Working through mutations in a minibinder against a type III secretion system chaperone

The target is a type III secretion system chaperone from Comamonadaceae, and the sequence used here may be one domain of it.

Target sequence: MPTLDFPGLVQRYCQSVRLPSPVLDNGALCVIEPEDSSAVILAWDEERDDVVIIVPLDTRSAELDRQQAHDILCAAFVGQNLRGAAVGIDPTTGVLTLWRRLAGEAASLSRLTLDIRNTIEVAQELRR

Starting binder, 63 residues: GRLTIEEALEELWEEPGEDAPPRDKISVHIAIDHIRQRRKRGAPLEELYEEIEEHKRRIRRAQ

Predicted starting complex, target first:
């Protein structure tokens, strides 16, 4: 089974958007800080051979009222209003996140670029 | 004197240790971004320091 070259993919991504070369933790985790945007966390799930893309929202779940939480759940139904991303709560920090998986076999530079852009843009829309 | 916000965030970086599972390291990055975004929006410094300490406590308990 082919194995994703995660460090090479992320390095090519950073070059293509003119960001510094990424610093990887054990070859499987890095954080991208695009200008004028929140952090993008990229992780390689080696067991599934997936790229996990995580964009934190700057809201803790405890700050949501019932209607806001309901609306977020509705938007997340099958990813339909989040351009395919999912919403989750990091149980450790309580912080809301947008996340998605990109299968390693589909992980090209163009697809990663699109998925990151879509996730950042949805995050920006949710912060309004 | 007192640590700057960036120095306090650096202590968060070190909480899970090098061999911690990826999930724990992801939570640290989420915590750091949360603080940086709140700072960008003008949150008072005392609130930021309190939030950093709360993130440290939560991360320690999750390990």
């Amino acid at each position: 089974m082919p194995t994703l070259d995660f460090p090479g993919l992320v390095q090519r991504y950073c070059q293509s958007v003119r960001l510094p070369s990424p610093v990887l933790d054990n070859g499987a985790l890095c954080v991208i800080e695009p200008e004028d945007s929140s952090a993008v966390i990229l992780a390689w799930d080696e067991e599934r051979d997936d790229v996990v893309i995580i964009v934190p929202l700057d809201t803790r779940s405890a700050e949501l009222d019932r209607q806001q939480a309901h609306d977020i759940l509705c938007a997340a139904f099958v990813g339909q209003n989040l351009r395919g991303a999912a919403v989750g709560i990091d149980p450790t920090t309580g912080v809301l996140t947008l996340w998605r998986r990109l299968a390693g076999e589909a992980a090209s530079l163009s697809r990663l670029t699109l998925d990151i852009r879509n996730t950042i843009e949805v995050a920006q829309e949710l912060r309004r | 004197g007192r640590l700057t916000i960036e120095e306090a965030l650096e202590e968060l970086w070190e909480e899970p240790g090098e061999d911690a599972p990826p999930r724990d390291k992801i939570s640290v990055h989420i915590a750091i971004d949360h603080i940086r975004q709140r700072r960008k929006r003008g949150a008072p410094l005392e609130e930021l320091y309190e939030e950093i300490e709360e993130h440290k406590r939560r991360i320690r308990r999750a390990q």

Every structure here is a computer model, and every gain, loss or tie is a computational estimate, not a measurement.

The first candidate carries Lys25Gly, near the start of the binder's helix 2, and is predicted to bind about as well as the current lead, which here is the starting design. The lead stays. Lys25 packs against the target's Asp25 and forms a salt bridge with it. Gly25 has no side chain to do either, and is left with only a slight contact to the target's Leu29. Elsewhere, binder His55 loses its hydrogen bond to target Arg60, while binder Ile59 gains contact with target Thr92. The likely reading is that this salt bridge adds little to the predicted binding.

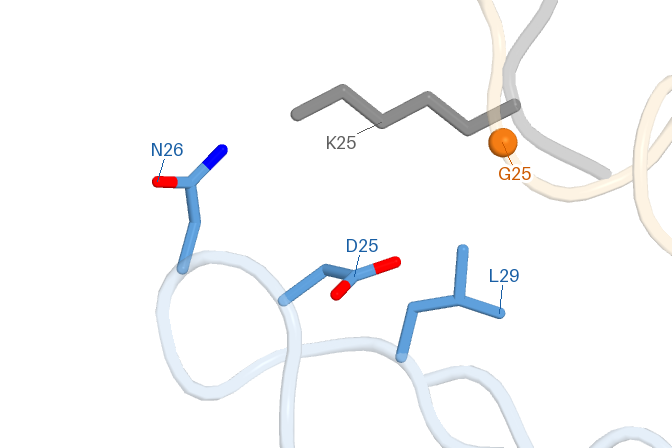
Close-up of Lys25Gly, with the old side chain in gray, the new one in orange and target residues Asp25, Asn26 and Leu29 in blue. Only one of the repeated predictions is pictured each time, with dashes for its possible hydrogen bonds; the description keeps to bonds found in a majority of the models.

Next comes Ile30Glu, in the middle of helix 2, and this candidate is expected to be a far weaker binder. The lead does not change. Ile30 packs against the target's Pro56, Asp90, Val95 and Thr97, a mostly nonpolar patch with one acidic residue in it. With Glu30 the model no longer places the binder on the target with any confidence, so there are no new contacts to interpret. A probable reason is that a charged side chain is costly to bury here, and its negative charge would also sit near the target's Asp90.

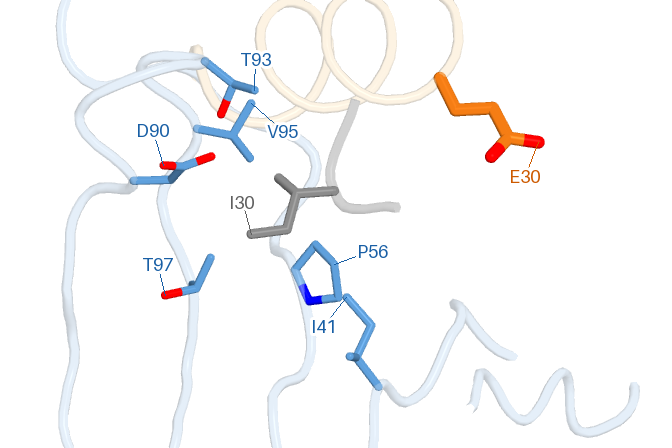
Close-up of Ile30Glu, with the variant laid onto the earlier design's pose and target residues Ile41, Pro56, Asp90, Thr93, Val95 and Thr97 drawn.

Arg58Ser, on helix 3, ranks level with the current lead in silico, so the lead is kept. Arg58 reaches the backbone of the target's Thr92 and Thr93 with hydrogen bonds and packs on both, though it also lies close to target Arg60, which has the same charge. The shorter Ser58 keeps the hydrogen bond to the backbone of Thr92 and the packing on Thr92, but loses Thr93. Binder Glu54 now forms a salt bridge with target Arg60. Perhaps the smaller polar side chain suffices because it retains part of the original contact.

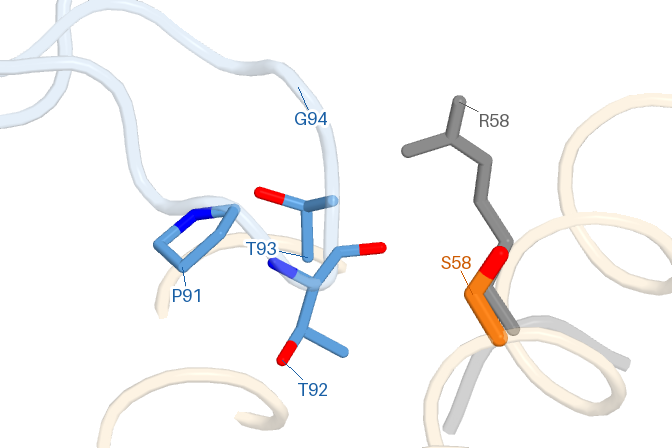
Close-up of Arg58Ser, with target residues Pro91, Thr92, Thr93 and Gly94 drawn.

The following candidate has Arg36Ser, also on helix 2. It is predicted to bind neither better nor worse than the current lead, which stays in place. Arg36 makes one contact, a salt bridge with the target's Glu33. Ser36 is too short and uncharged to replace it, and shows no lasting contact with the target. The opposite charges suit each other on paper, but the tie suggests that this isolated pairing contributes little.

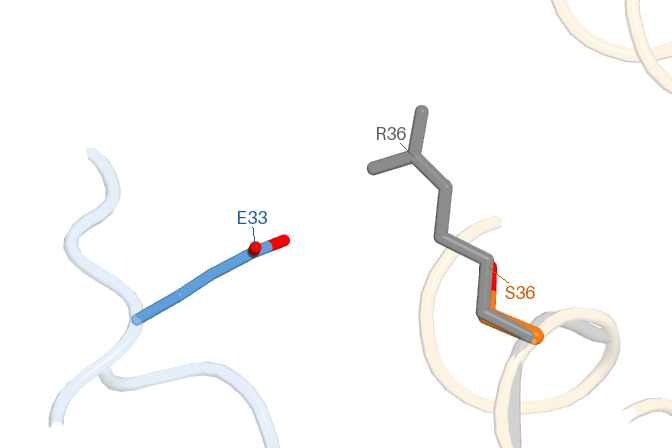
Close-up of Arg36Ser, with target residue Glu33 drawn.

Position 25 comes up again with Lys25Asp, and there is no clear predicted difference from the current lead, which carries on unchanged. This mutation does more than remove the salt bridge to target Asp25: it puts a second negative charge close to it. Binder Ile59 picks up packing on target Thr92. Since neither glycine nor aspartate shifts the ranking, the charge on this side chain seems to matter little, possibly because the site is exposed enough to tolerate the mismatch.

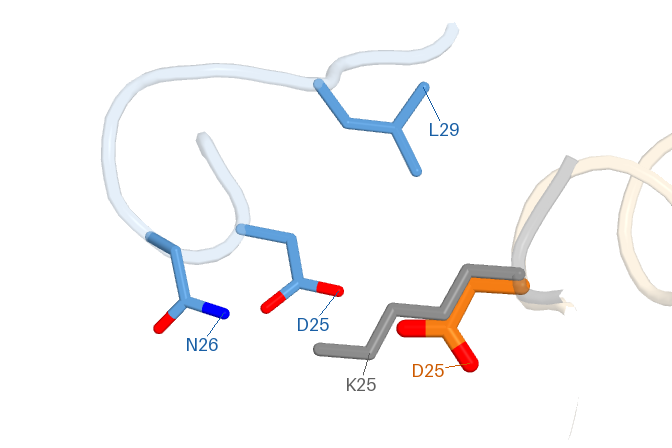
Close-up of Lys25Asp, with target residues Asp25, Asn26 and Leu29 drawn.

His55Gln, on helix 3, performs on a par with the current lead in silico, and the lead remains as it was. His55 hydrogen-bonds to the target's Arg60 and packs on Thr93. Gln55 still packs on Thr93, but its hydrogen bond now goes to that residue's backbone. Around it, binder Glu51 gains a salt bridge with target Arg60, and binder His34 trades its packing on target Asp58 for a hydrogen bond. One polar side chain has replaced another and kept the Thr93 contact, which may be why little changes.

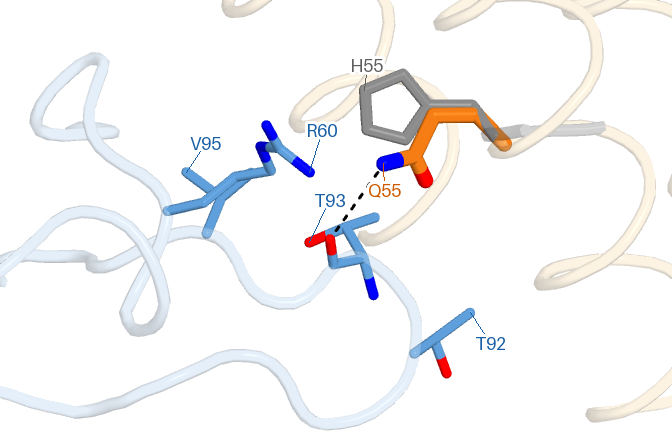
Close-up of His55Gln, with target residues Arg60, Thr92, Thr93 and Val95 drawn.

The mutation His29Phe, on helix 2, leaves the predicted binding about where it was, and the current lead is retained. His29 lies against the target's Val31 and Ile41. Phe29 keeps both and adds Ala39, as might be expected of a larger, more nonpolar ring on a greasy surface. However, binder Ile30 loses its packing on target Pro56 and Thr97, and binder Asp33 loses its hydrogen bond to the backbone of target Ala39. The local gain is probably offset by these losses nearby.

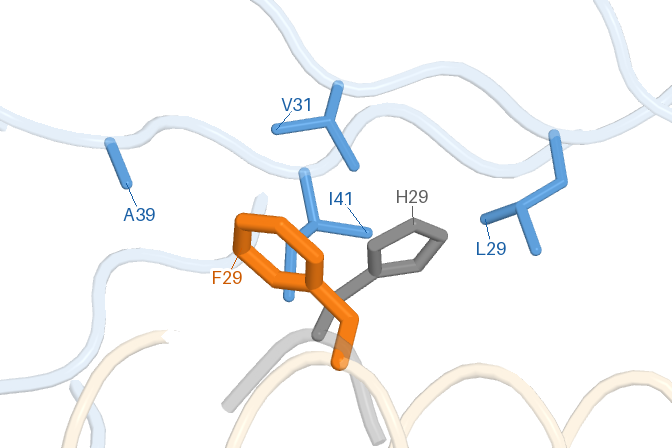
Close-up of His29Phe, with target residues Leu29, Val31, Ala39 and Ile41 drawn.

Three mutations arrive together in the next candidate: Arg41Glu at the far end of helix 2, and His55Gln and Ala62Met on helix 3. It is predicted to bind worse than the current lead and is not carried forward. Arg41 forms a salt bridge with the target's Asp58, whereas Glu41 brings a like charge up to it. Gln55 contacts Thr93 as it did alone, and Met62 still packs on target Thr92, as Ala62 does. The reversed charge at position 41 is a plausible contributor, but the three changes cannot be separated here.

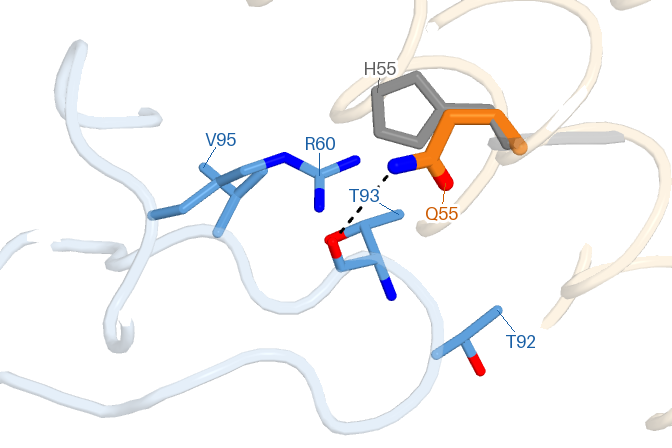
Close-up of His55Gln in the triple mutant, with target residues Arg60, Thr92, Thr93 and Val95 drawn.

Another combination, Ser27Glu, Asp33Trp and Arg41Ile, changes three positions along helix 2. It ranks far lower than the current lead in silico, and the lead stands. In the lead, Ser27 hydrogen-bonds to the target's Asp90 and packs on Thr92. Asp33 packs on Ser38, Ala39 and Pro56 and hydrogen-bonds to the backbone of Ala39, while Arg41 pairs with Asp58. None of the replacements has a trustworthy placement in the model. Glu27 would put a negative charge near target Asp90, which may hurt, but the share of each mutation is unknown.

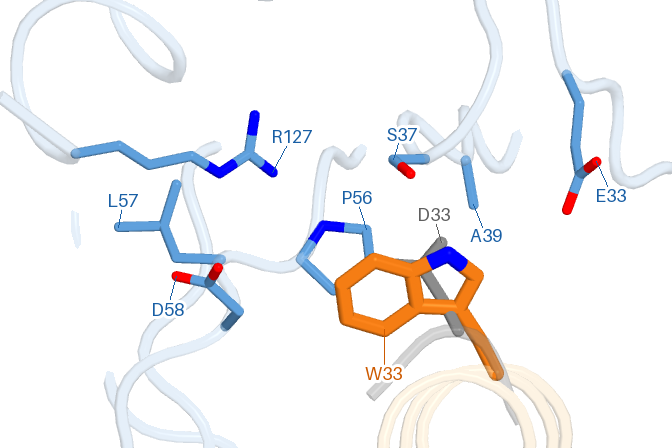
Close-up of Asp33Trp in the triple mutant, with target residues Glu33, Ser37, Ala39, Pro56, Leu57, Asp58 and Arg127 drawn.

Arg41Asp, tested alone, comes out even with the current lead in the predictions, and the lead does not move. The salt bridge and packing between Arg41 and target Asp58 both disappear, and Asp41 makes no stable contact of its own. Binder Asp33 now sits near target Asp58, like charge facing like, and binder Gln37 loses its packing on target Ser38. The tie suggests that the Arg41 salt bridge is dispensable by itself. It does not settle which mutation weakened the earlier triple mutant containing Arg41Glu.

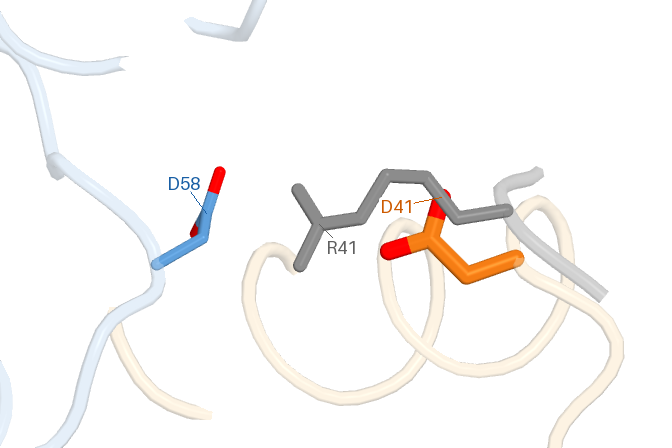
Close-up of Arg41Asp, with target residue Asp58 drawn.

With Asp33Leu, in the middle of helix 2, the candidate is expected to be a stronger binder than the current lead, and it becomes the new lead. Asp33 packs on the target's Ser38, Ala39 and Pro56 and hydrogen-bonds to the backbone of Ala39. Leu33 gives up that hydrogen bond and Ser38, keeps Ala39 and Pro56, and adds Val31 and Ile41. Binder Lys40 also gains a salt bridge with target Glu33. A nonpolar side chain probably suits this mostly nonpolar surface better than a charged one does.

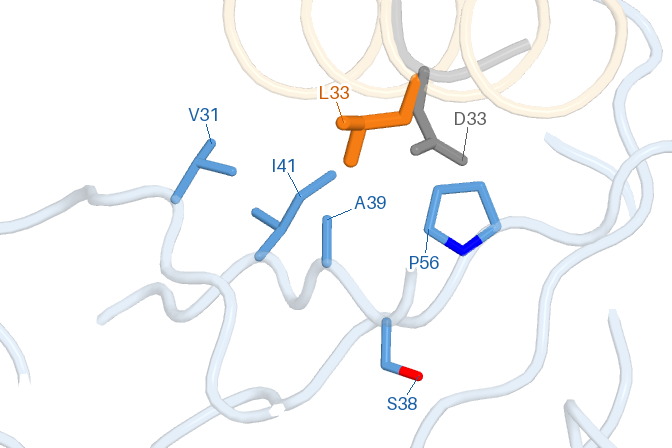
Close-up of Asp33Leu, with target residues Val31, Ser38, Ala39, Ile41 and Pro56 drawn.

Built on the Leu33 lead, Gln37Arg changes a helix 2 residue that packs on the target's Asp58 and Arg127. The predicted ranking stays about the same, so the Leu33 design remains the lead. Arg37 keeps both contacts and adds a salt bridge with Asp58 and a hydrogen bond to the backbone of target Ser37. It also places its positive charge close to target Arg127, and binder His55 loses its hydrogen bond to target Arg60. The new attraction may be roughly balanced by the repulsion from Arg127.

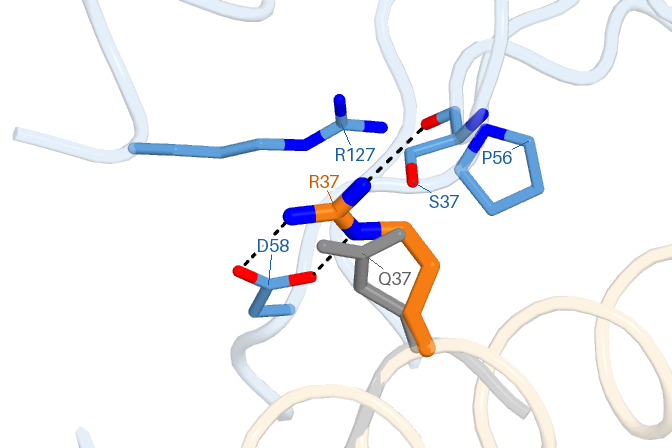
Close-up of Gln37Arg, with target residues Ser37, Pro56, Asp58 and Arg127 drawn.

The next candidate combines Ala31Leu on helix 2 with Glu51Gln and His55Ser on helix 3, and it underperforms the current lead in silico. Nothing is carried forward. Leu31 packs on the target's Thr93, which Ala31 only grazes. Gln51 packs on target Arg60, but the hydrogen bond from residue 51's backbone to Arg60 is gone. Ser55 has no lasting contact, so His55's hydrogen bond to Arg60 and its packing on Thr93 are both lost. Losing the larger side chain at 55 may matter, though the combination hides how much.

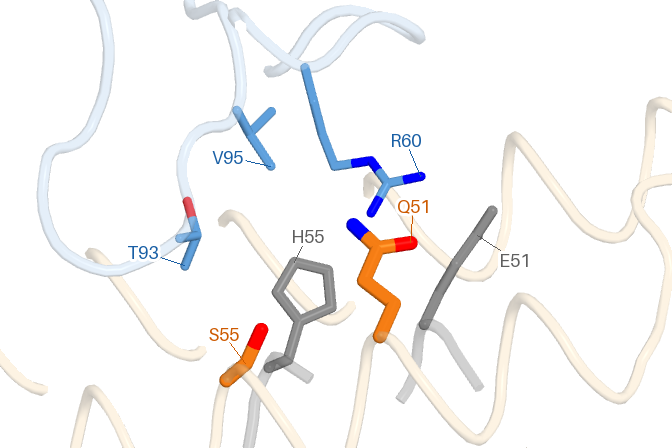
Close-up of His55Ser and Glu51Gln in the triple mutant, with target residues Arg60, Thr93 and Val95 drawn.

His34Arg and Gln37Arg on helix 2 come together with His55Met on helix 3, and this candidate is predicted to bind more tightly than the current lead. All three mutations enter the new lead. His34 packs on the target's Asp58 and Val95. Arg34 instead forms a salt bridge with target Glu63 and a hydrogen bond to the backbone of Asp58, despite sitting near the like-charged Arg60. Arg37 again pairs with Asp58, and Met55 keeps the packing on Thr93 without the hydrogen bond to Arg60. Added positive charge beside acidic target residues is a reasonable explanation. Gln37Arg made no clear difference alone, but the credit cannot be divided further.

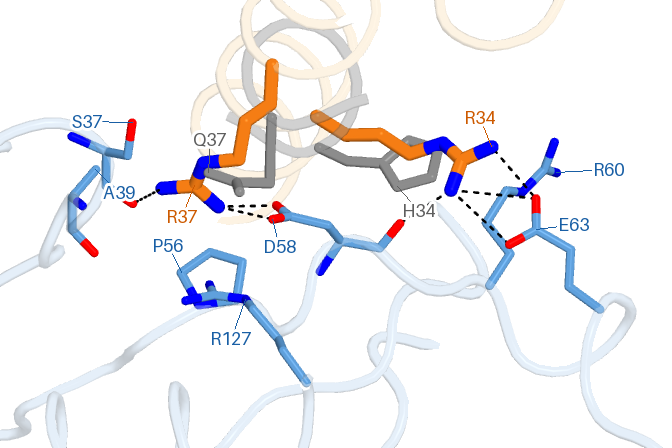
Close-up of His34Arg and Gln37Arg in the triple mutant, with target residues Ser37, Ala39, Pro56, Asp58, Arg60, Glu63 and Arg127 drawn.

Lys25Arg, Arg37Tyr and Glu54Arg are then combined on that lead, and the result is predicted to bind far more weakly. The lead is unchanged. Arg25 keeps the salt bridge with target Asp25. Tyr37 still packs on target Asp58, but loses the salt bridge to it and the hydrogen bond to the backbone of Ser37. Glu54, on helix 3, forms a salt bridge with target Arg60, and Arg54 replaces that attraction with two like charges. The loss of favorable charge pairs at 37 and 54 may explain the drop, but the mutations were not tested separately here.

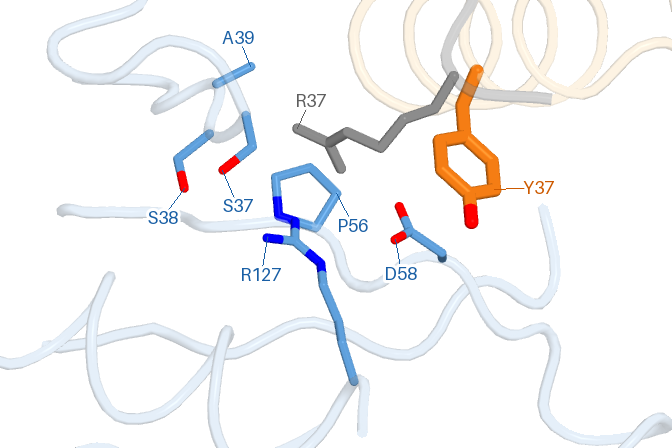
Close-up of Arg37Tyr in the triple mutant, with target residues Ser37, Ser38, Ala39, Pro56, Asp58 and Arg127 drawn.

Pro16Phe lies on helix 1, away from the target, and this candidate outperforms the current lead in silico, so it becomes the new lead. Neither Pro16 nor Phe16 has a steady contact with the target. The changes at the interface are small and mixed: binder Ile59 gains packing on target Thr92, and binder Ile26 loses its packing on target Leu29. These contacts do not explain the improvement. An effect within the binder itself is possible, but nothing here shows it.

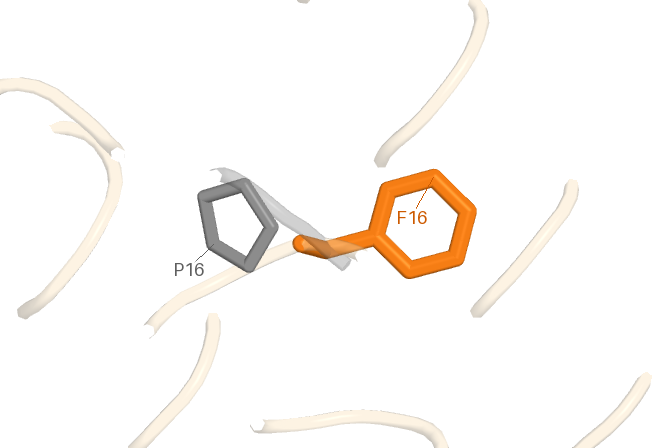
Close-up of Pro16Phe, where no target residue is close enough to be drawn.

Glu54Met, on helix 3, makes no clear difference to the predicted binding, and the Phe16 design remains the lead. Glu54's salt bridge with target Arg60 is replaced by packing of Met54 on the same residue. Binder Arg58 gains a hydrogen bond to the backbone of target Pro91, and binder Arg34 is no longer close to Arg60. A long, uncharged side chain can still cover the arginine without repelling it, which may be why the lost salt bridge goes unnoticed.

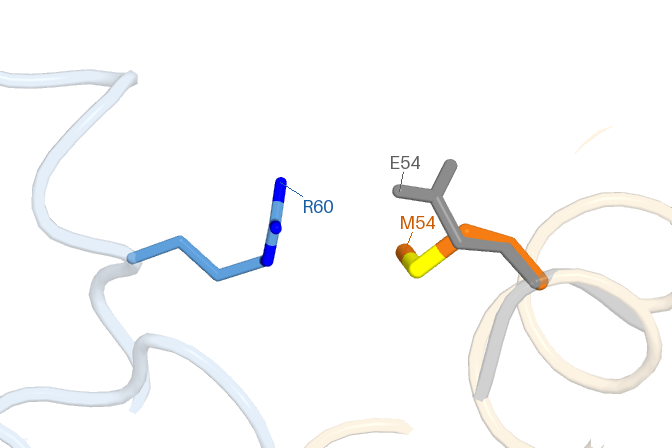
Close-up of Glu54Met, with target residue Arg60 drawn.

Lys40Arg, toward the end of helix 2, also ranks alongside the current lead in silico, and the lead is kept. Lys40 forms a salt bridge with the target's Asp36 and a hydrogen bond to Ser37. Arg40 has the same charge but loses both, leaving slight contacts with target Glu33 and Ser37, while binder Ile26 regains its packing on target Leu29. The same charge does not guarantee the same contacts, and the tie suggests that this pair is not critical at the edge of the interface.

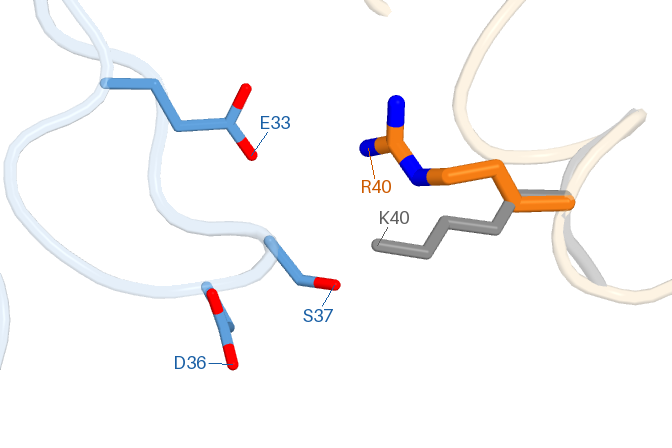
Close-up of Lys40Arg, with target residues Glu33, Asp36 and Ser37 drawn.

The best design overall is therefore the Phe16 candidate, which carries Pro16Phe, Asp33Leu, His34Arg, Gln37Arg and His55Met, and is predicted to bind far better than the starting design.

Best binder sequence: GRLTIEEALEELWEEFGEDAPPRDKISVHIAILRIRRRRKRGAPLEELYEEIEEMKRRIRRAQ

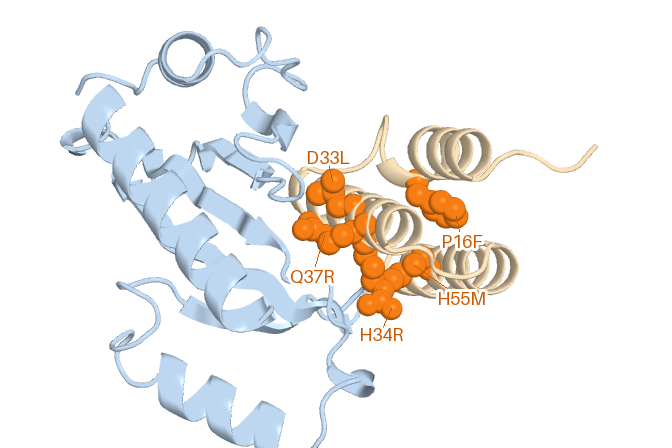
The whole final complex, with the target in pale blue, the binder in pale orange and the side chains that differ from the start shown as orange spheres.

Taken together, the predictions favor a binder whose helix 2 lays a nonpolar stripe across the target. Ile26, His29, Ile30 and Leu33 cover a surface that includes target Val31, Ala39, Ile41, Ile54 and Val95. Position 30 should stay nonpolar, since glutamate there is predicted to be very damaging. Position 33 favors leucine over aspartate. Tryptophan at 33 appeared only in a failed combination, so it remains unresolved. At 29, histidine and phenylalanine are predicted to do equally well.

Beside that stripe, positive side chains at 34 and 37 suit the target's acidic Glu63 and Asp58. The support comes from a combination that also changed position 55, and arginine at 37 alone was neutral, so this advice is provisional. On helix 3, position 55 seems to want a side chain that packs on target Thr93: glutamine was neutral alone, methionine was part of an improved combination, and serine, which lost the contact, was part of a weaker one. Near target Arg60, position 54 accepts glutamate or methionine. Arginine there is best avoided, although it was tested only alongside other changes.

Several charged contacts look optional. Single mutations at 25, 36, 40, 41 and 58 removed or reduced contacts without a clear predicted cost, so adding a salt bridge at the edge is no assurance of a gain. Avoid placing a negative charge near target Asp90, and be cautious about large changes made together, because they can fail without showing which one is at fault. Finally, Pro16Phe is a reminder that a position away from the interface can change the prediction for reasons the contacts do not reveal.